Biochemist: Which surface of the bacterial protein YacL, a putative PIN and TRAM-domain protein, does this 73-residue minibinder cover?

Target: MRVFILKEGKEANQGVAYLDDGTMVVVDNARKMIGRTIEATVTSVLQTTAGKMIFGRYVEDTRSTRGSRSSHATEES

Starting binder: SNRSAAEPVRELERLMARFNRKERELRRERRRGASSRIIARILRQLDRLMDMQTSVFNEYLRAKAAEEAAANQ

Structural biologist: Its two helices lie across strands bearing the target's Tyr18, Met24, Leu46, Met53 and Phe55. This largely hydrophobic patch is bordered by the target's charged Lys7, Lys10 and Glu11, and by its loop at Thr49 and Ala50. All structures and binding effects here are predicted, not measured.

Biochemist: Can a candidate with alanine 17 to tryptophan, aspartate 51 to glutamate, asparagine 58 to arginine and arginine 62 to lysine out-bind the start?

Structural biologist: No, it is predicted to fall short, with no reliable pose. Disturbing Asp51's salt bridges to target Lys7 and Lys10 may contribute.

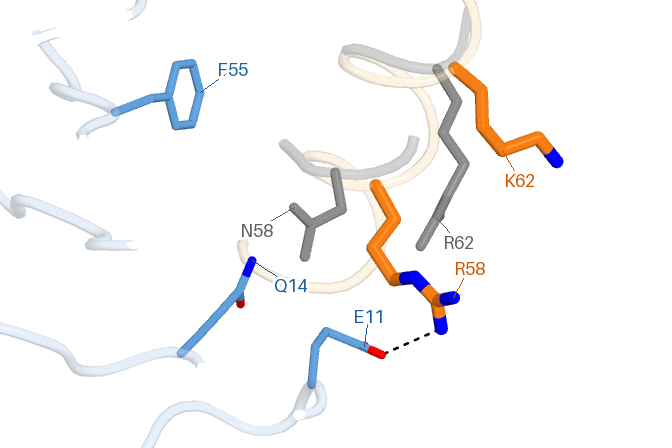
Asparagine 58 to arginine and arginine 62 to lysine, old side chains gray and new orange, with target Glu11, Gln14 and Phe55 blue. Here and below, any dashes link polar atoms that lie close in one sampled model; some don't hold up in repeat predictions, and the text doesn't count them.

Biochemist: Do methionine 50 to leucine and leucine 61 to tryptophan reduce affinity?

Structural biologist: Yes, predicted affinity drops, and placement becomes uncertain. Flexible Met50 touches target Lys7, Val16, Tyr18 and Met24; branched leucine may fit less well, or tryptophan may crowd target Phe55.

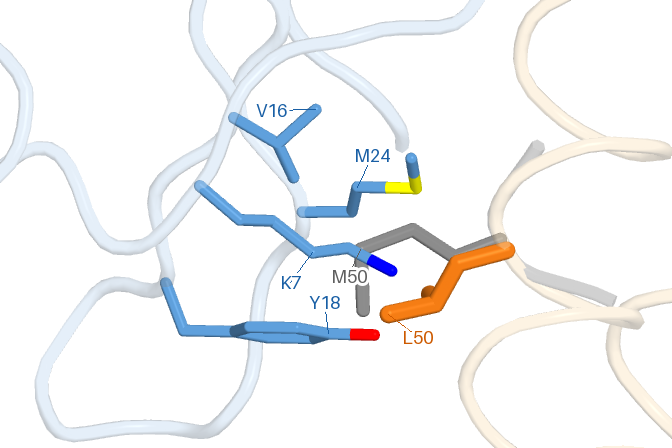
Methionine 50 to leucine, beside target Lys7, Val16, Tyr18 and Met24.

Biochemist: Which way do leucine 12 to alanine and aspartate 47 to histidine push binding?

Structural biologist: Predicted binding stays about level. Packing against target Met53 and a salt bridge to target Lys7 disappear, so neither contact seems essential.

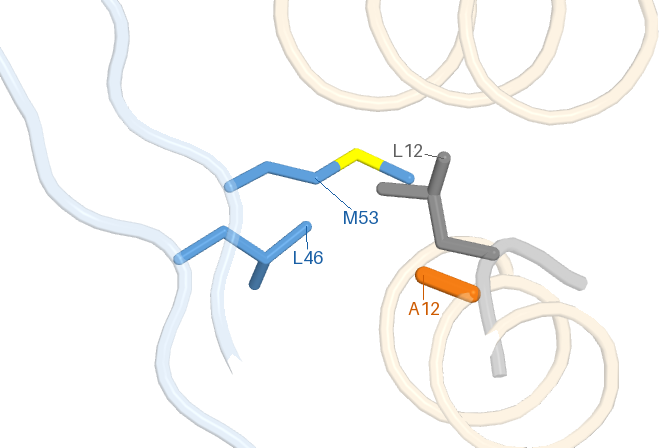
Leucine 12 to alanine, near target Leu46 and Met53.

Biochemist: Should valine 9 to isoleucine, leucine 12 to phenylalanine, methionine 16 to leucine and aspartate 47 to tryptophan go into affinity maturation?

Structural biologist: No, they undermine modelled binding and leave the pose unresolved. Met16 lies along target Ala50, Gly51 and Lys52, a close approach that branching or bulkier neighbours could spoil.

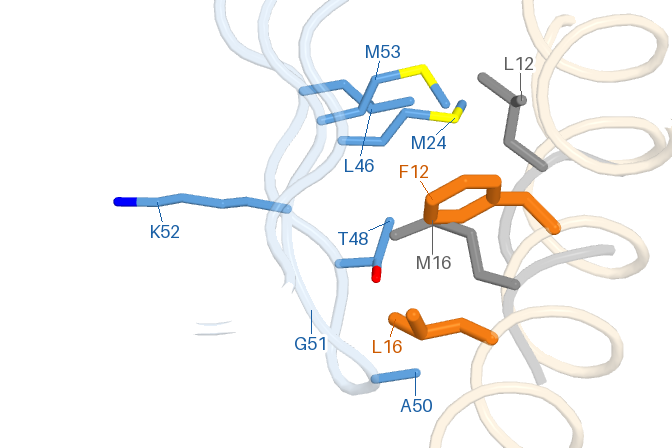
Methionine 16 to leucine and leucine 12 to phenylalanine, near target Gly51 and Met53.

Biochemist: Are aspartate 47 to threonine and glutamine 53 to tyrosine bad news?

Structural biologist: Yes, binding is expected to weaken, and no convincing complex emerges. Losing Asp47 is tolerated in an earlier candidate, so I suspect tyrosine crowds target Met24 and Met53.

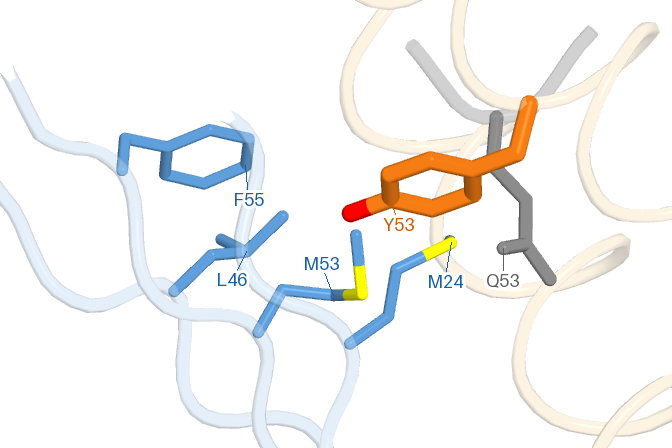
Glutamine 53 to tyrosine, beside target Met24 and Met53.

Biochemist: Should a candidate with leucine 12 to tyrosine and phenylalanine 57 to histidine bind worse than the incumbent?

Structural biologist: Yes, the prediction is worse, without a dependable pose. Phe57 rests on target Leu46, Met53 and Phe55, greasy neighbours that probably suit polar histidine poorly.

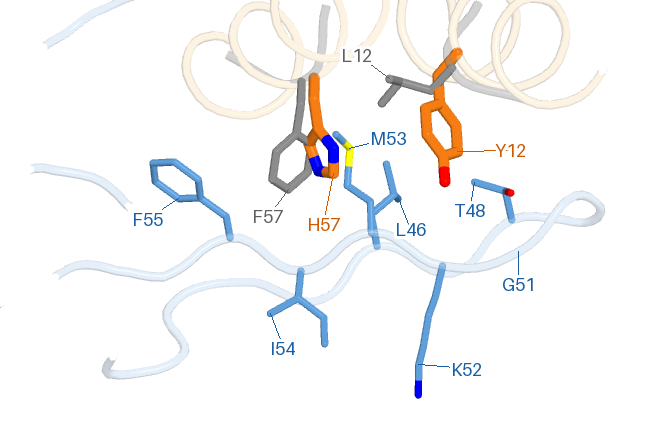
Phenylalanine 57 to histidine and leucine 12 to tyrosine, overlaid on the earlier pose near target Leu46 and Met53.

Biochemist: Can glutamate 13 to lysine with phenylalanine 57 to aspartate beat the incumbent?

Structural biologist: No, computed binding falls far short. The new contacts are uncertain, but burying a charge in Phe57's place should be costly, and lysine may disturb packing on target Thr48.

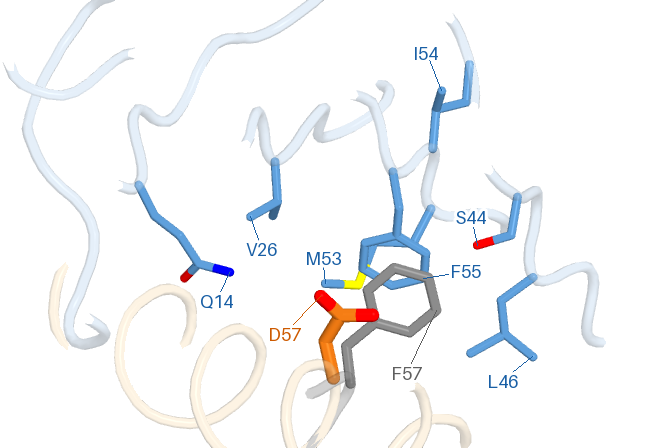
Phenylalanine 57 to aspartate, among target Leu46, Met53 and Phe55.

Biochemist: Do valine 9 to alanine, arginine 10 to alanine, glutamate 13 to aspartate and threonine 54 to valine reduce affinity?

Structural biologist: No, predicted affinity is about unchanged. Asp13 hydrogen-bonds to target Thr48 and the adjoining loop backbone, and Val54 adds target Met24, but position 9 loses target Leu46. These effects may cancel.

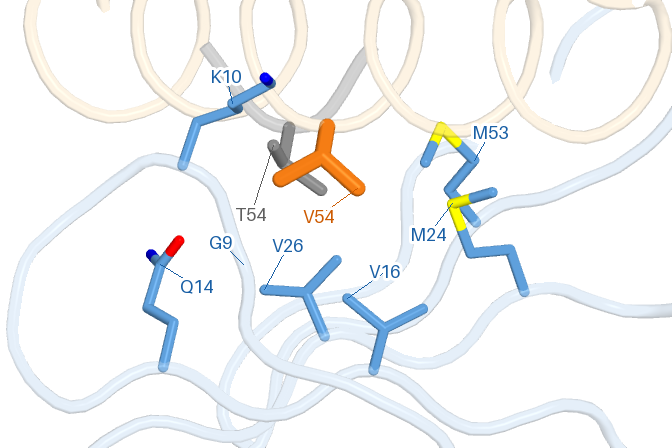
Threonine 54 to valine, beside target Met24 and Val26.

Biochemist: Where do glutamate 13 to tyrosine and asparagine 58 to tyrosine push binding?

Structural biologist: Downward in the prediction, with no settled pose. Large rings may not fit where Glu13 meets target Thr48 and Asn58 hydrogen-bonds to target Glu11 and Gln14.

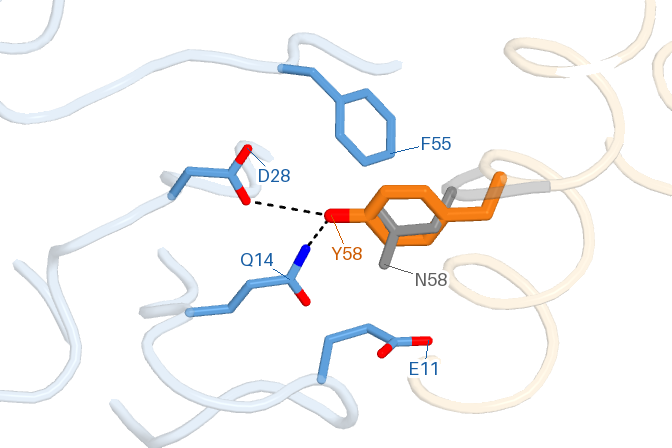
Asparagine 58 to tyrosine, near target Glu11 and Gln14.

Biochemist: Should alanine 17 to arginine and asparagine 58 to methionine go forward?

Structural biologist: Yes, they boost predicted binding, making this the incumbent. Arg17 reaches target Thr49 with a hydrogen bond, while Met58 trades hydrogen bonds for packing on target Glu11 and Phe55. Either longer side chain could outweigh Asn20's lost bond to the backbone of target Ala50.

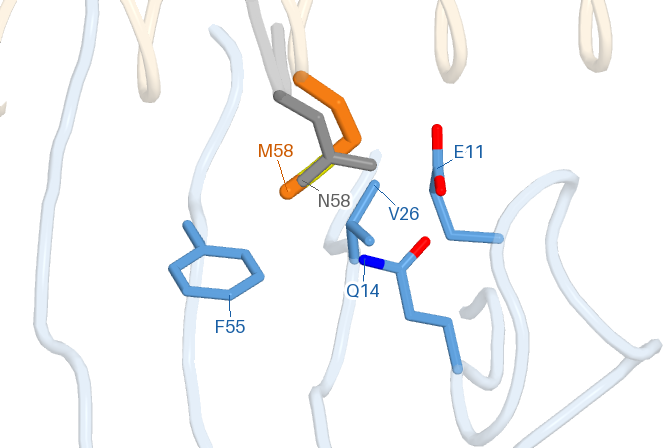
Asparagine 58 to methionine, beside target Glu11 and Phe55.

Biochemist: Are glutamine 53 to leucine and serine 55 to valine bad news?

Structural biologist: No, good news for modelled binding, and both are kept. Leu53 contacts target Met53 as well as Met24, plausibly matching those methionines better than an amide does. Val55 leans on target Lys10, and Asn20 regains its hydrogen bond.

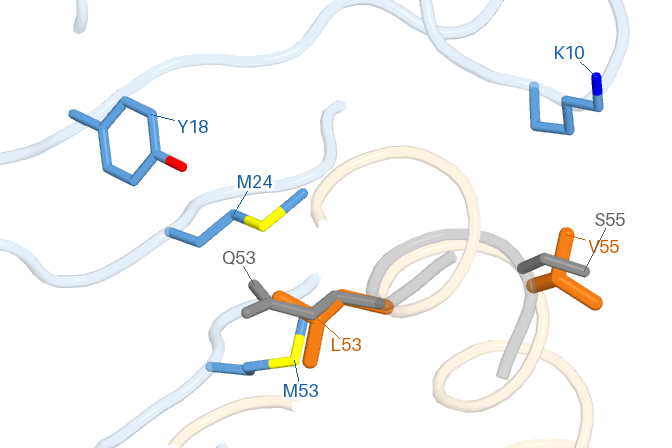
Glutamine 53 to leucine and serine 55 to valine, with target Lys10, Met24 and Met53.

Biochemist: Should a candidate with arginine 10 to alanine and glutamate 23 to aspartate bind worse?

Structural biologist: No, it is predicted to bind about equally, so the incumbent stays. Neither position touches the target consistently, before or after.

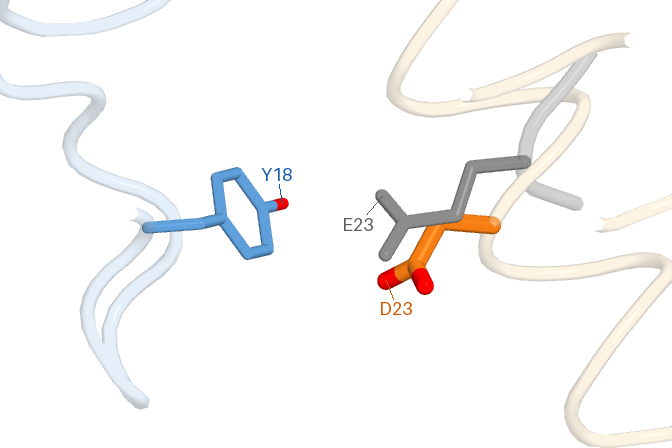
Glutamate 23 to aspartate, with target Tyr18.

Biochemist: Can proline 8 to leucine, glutamate 23 to aspartate, alanine 34 to glycine and alanine 40 to glycine beat the incumbent?

Structural biologist: Yes, by a large predicted margin, and all carry forward. Asp23 only grazes target Tyr18, and the others make no lasting contact. Elsewhere, Met50 gains target Leu6 and Thr54 gains target Val16. Removing proline might steady the first helix, but the contacts don't explain so large a gain.

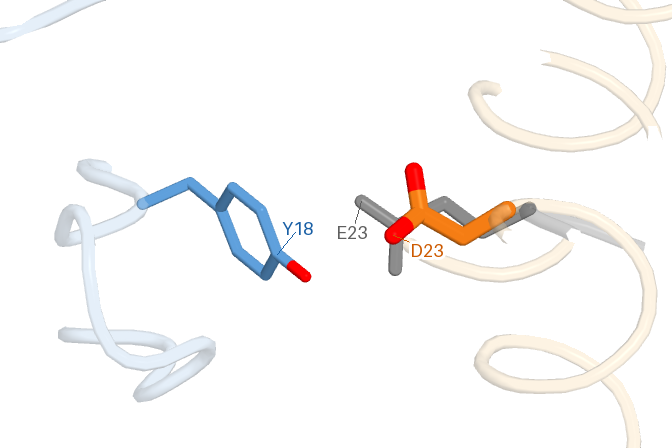
Glutamate 23 to aspartate, near target Tyr18.

Biochemist: Do glutamate 13 to arginine and aspartate 23 to phenylalanine reduce affinity?

Structural biologist: Yes, predicted affinity falls sharply. Arg13 still meets target Thr48 but lacks glutamate's hydrogen bond to target Thr49, while Phe23 merely brushes target Tyr18. That loop may prefer an acceptor at position 13.

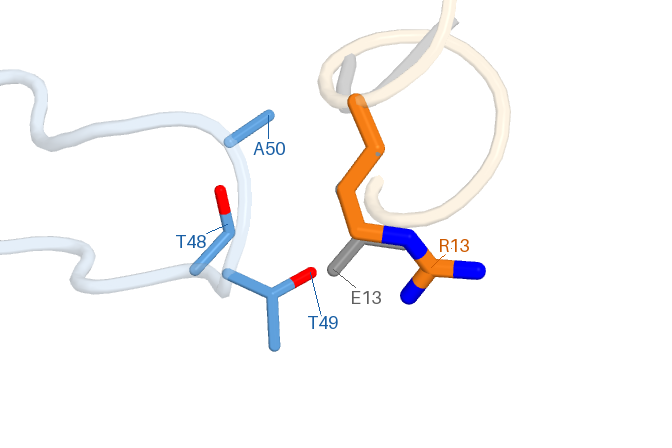
Glutamate 13 to arginine, beside target Thr48, Thr49 and Ala50.

Biochemist: Which way do glutamate 13 to lysine, methionine 16 to valine, arginine 17 to asparagine and phenylalanine 57 to histidine push binding?

Structural biologist: Steeply downward, as computed, with no trustworthy pose. Hydrogen bonds to target Thr49 and the packing of Met16 and Phe57 are all at risk, so blame cannot be assigned.

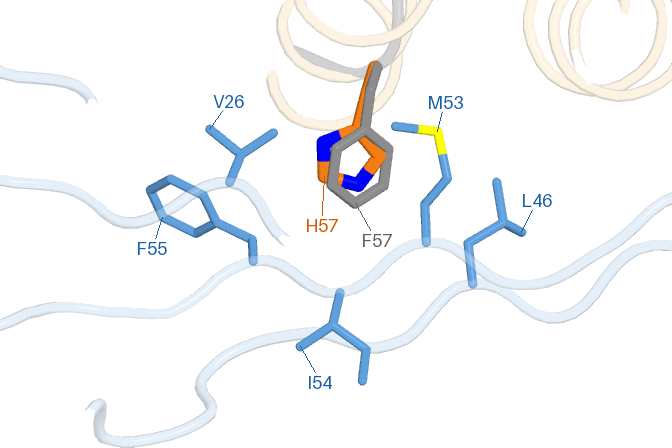
Phenylalanine 57 to histidine, overlaid on the earlier pose near target Leu46, Met53 and Phe55.

Biochemist: Should arginine 17 to glutamate, phenylalanine 19 to proline, aspartate 23 to proline and valine 55 to serine go forward?

Structural biologist: No, they severely undermine predicted binding. Position 17 loses target Thr49, position 19 loses target Tyr18, and Ser55 scarcely reaches target Lys10. Although Pro23 meets that tyrosine, the prolines probably distort the helix.

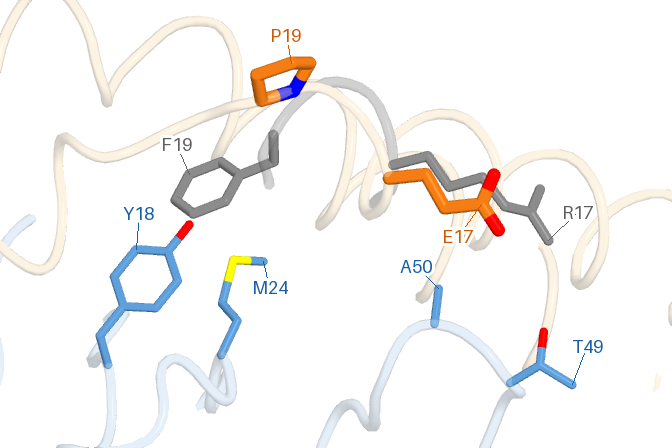
Arginine 17 to glutamate and phenylalanine 19 to proline, with target Tyr18 and Thr49.

Biochemist: Are leucine 53 to glutamine and methionine 58 to asparagine bad news?

Structural biologist: Yes, these reversions weaken modelled binding. Hydrogen bonds form to target Tyr18 and Gln14, but position 58 loses target Phe55 and Met50 loses target Leu6 and Met24. Nonpolar packing seems worth more here.

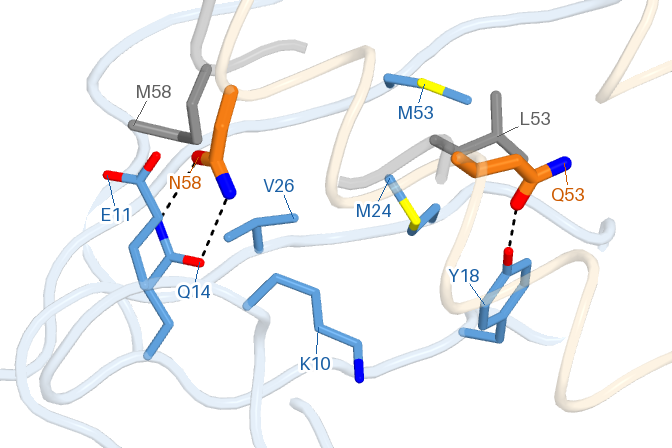
Methionine 58 to asparagine and leucine 53 to glutamine, with target Gln14, Tyr18 and Met24.

Biochemist: Should a candidate with valine 9 to alanine and leucine 12 to valine bind worse?

Structural biologist: No, expected binding is about the same, and the incumbent stays. Both smaller residues reach target Leu46, suggesting that bulk is unnecessary there.

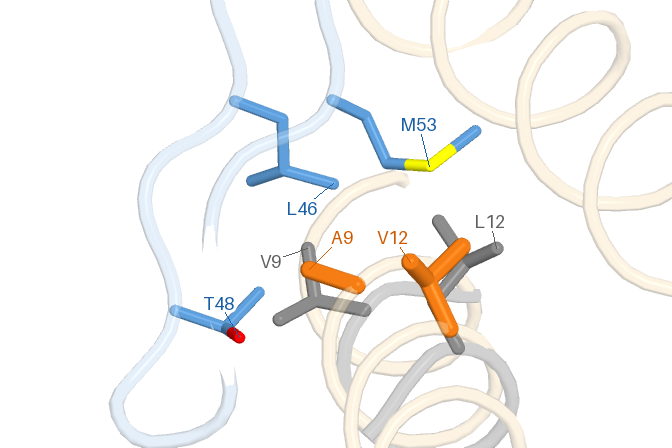
Leucine 12 to valine and valine 9 to alanine, near target Leu46.

Biochemist: Can glutamate 13 to lysine with phenylalanine 57 to tryptophan out-bind the incumbent?

Structural biologist: No, it is predicted to fall far short, and its placement is unclear. Lysine removes the acceptor facing target Thr49, and tryptophan may overfill Phe57's site.

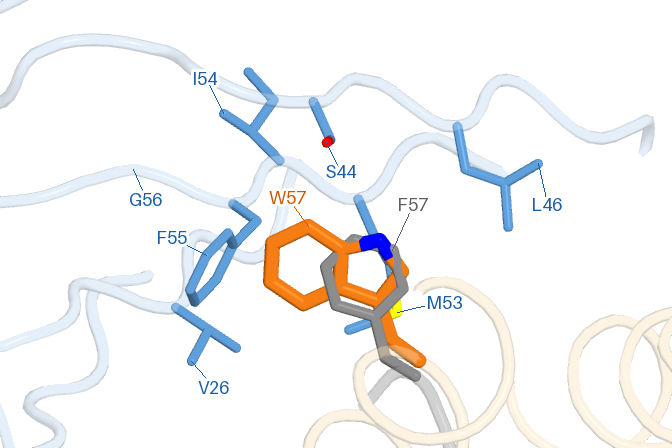
Phenylalanine 57 to tryptophan, overlaid on the earlier pose near target Leu46, Met53 and Phe55.

Biochemist: Which design is best overall?

Structural biologist: The incumbent carrying Leu8, Arg17, Asp23, Gly34, Gly40, Leu53, Val55 and Met58, predicted to bind far better than the start, in a confidently modelled complex.

Final binder: SNRSAAELVRELERLMRRFNRKDRELRRERRRGGSSRIIGRILRQLDRLMDMLTVVFMEYLRAKAAEEAAANQ

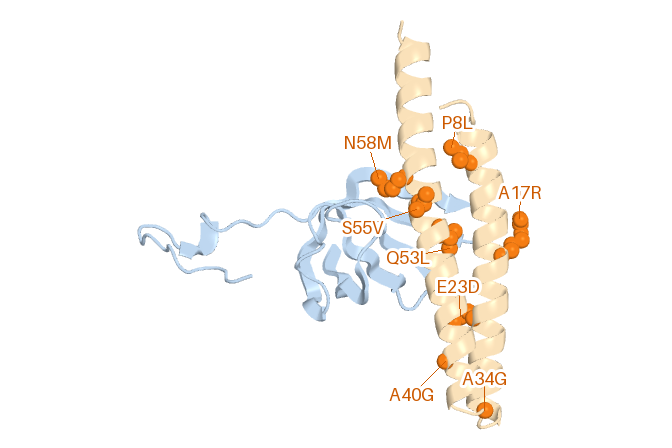
The final complex, target pale blue and binder pale orange, with changed side chains as orange spheres.

Biochemist: What does this target want from a binder?

Structural biologist: The predictions favor a nonpolar face of Met50, Leu53, Phe57 and Met58 over the target's Met24, Leu46, Met53 and Phe55, supported by the binder's Met16, Phe19 and Val55. At the rim, they favor an acidic residue at 13 and arginine at 17 to hydrogen-bond with the target's Thr49 loop, while Asp51 pairs with target Lys7. Binder positions 9 and 12 tolerate smaller side chains.

They disfavor positive charge at 13, replacing Phe57, polar residues at 53 and 58 together, and prolines in the middle of the first helix. Every candidate combines changes, so each of these preferences remains an inference.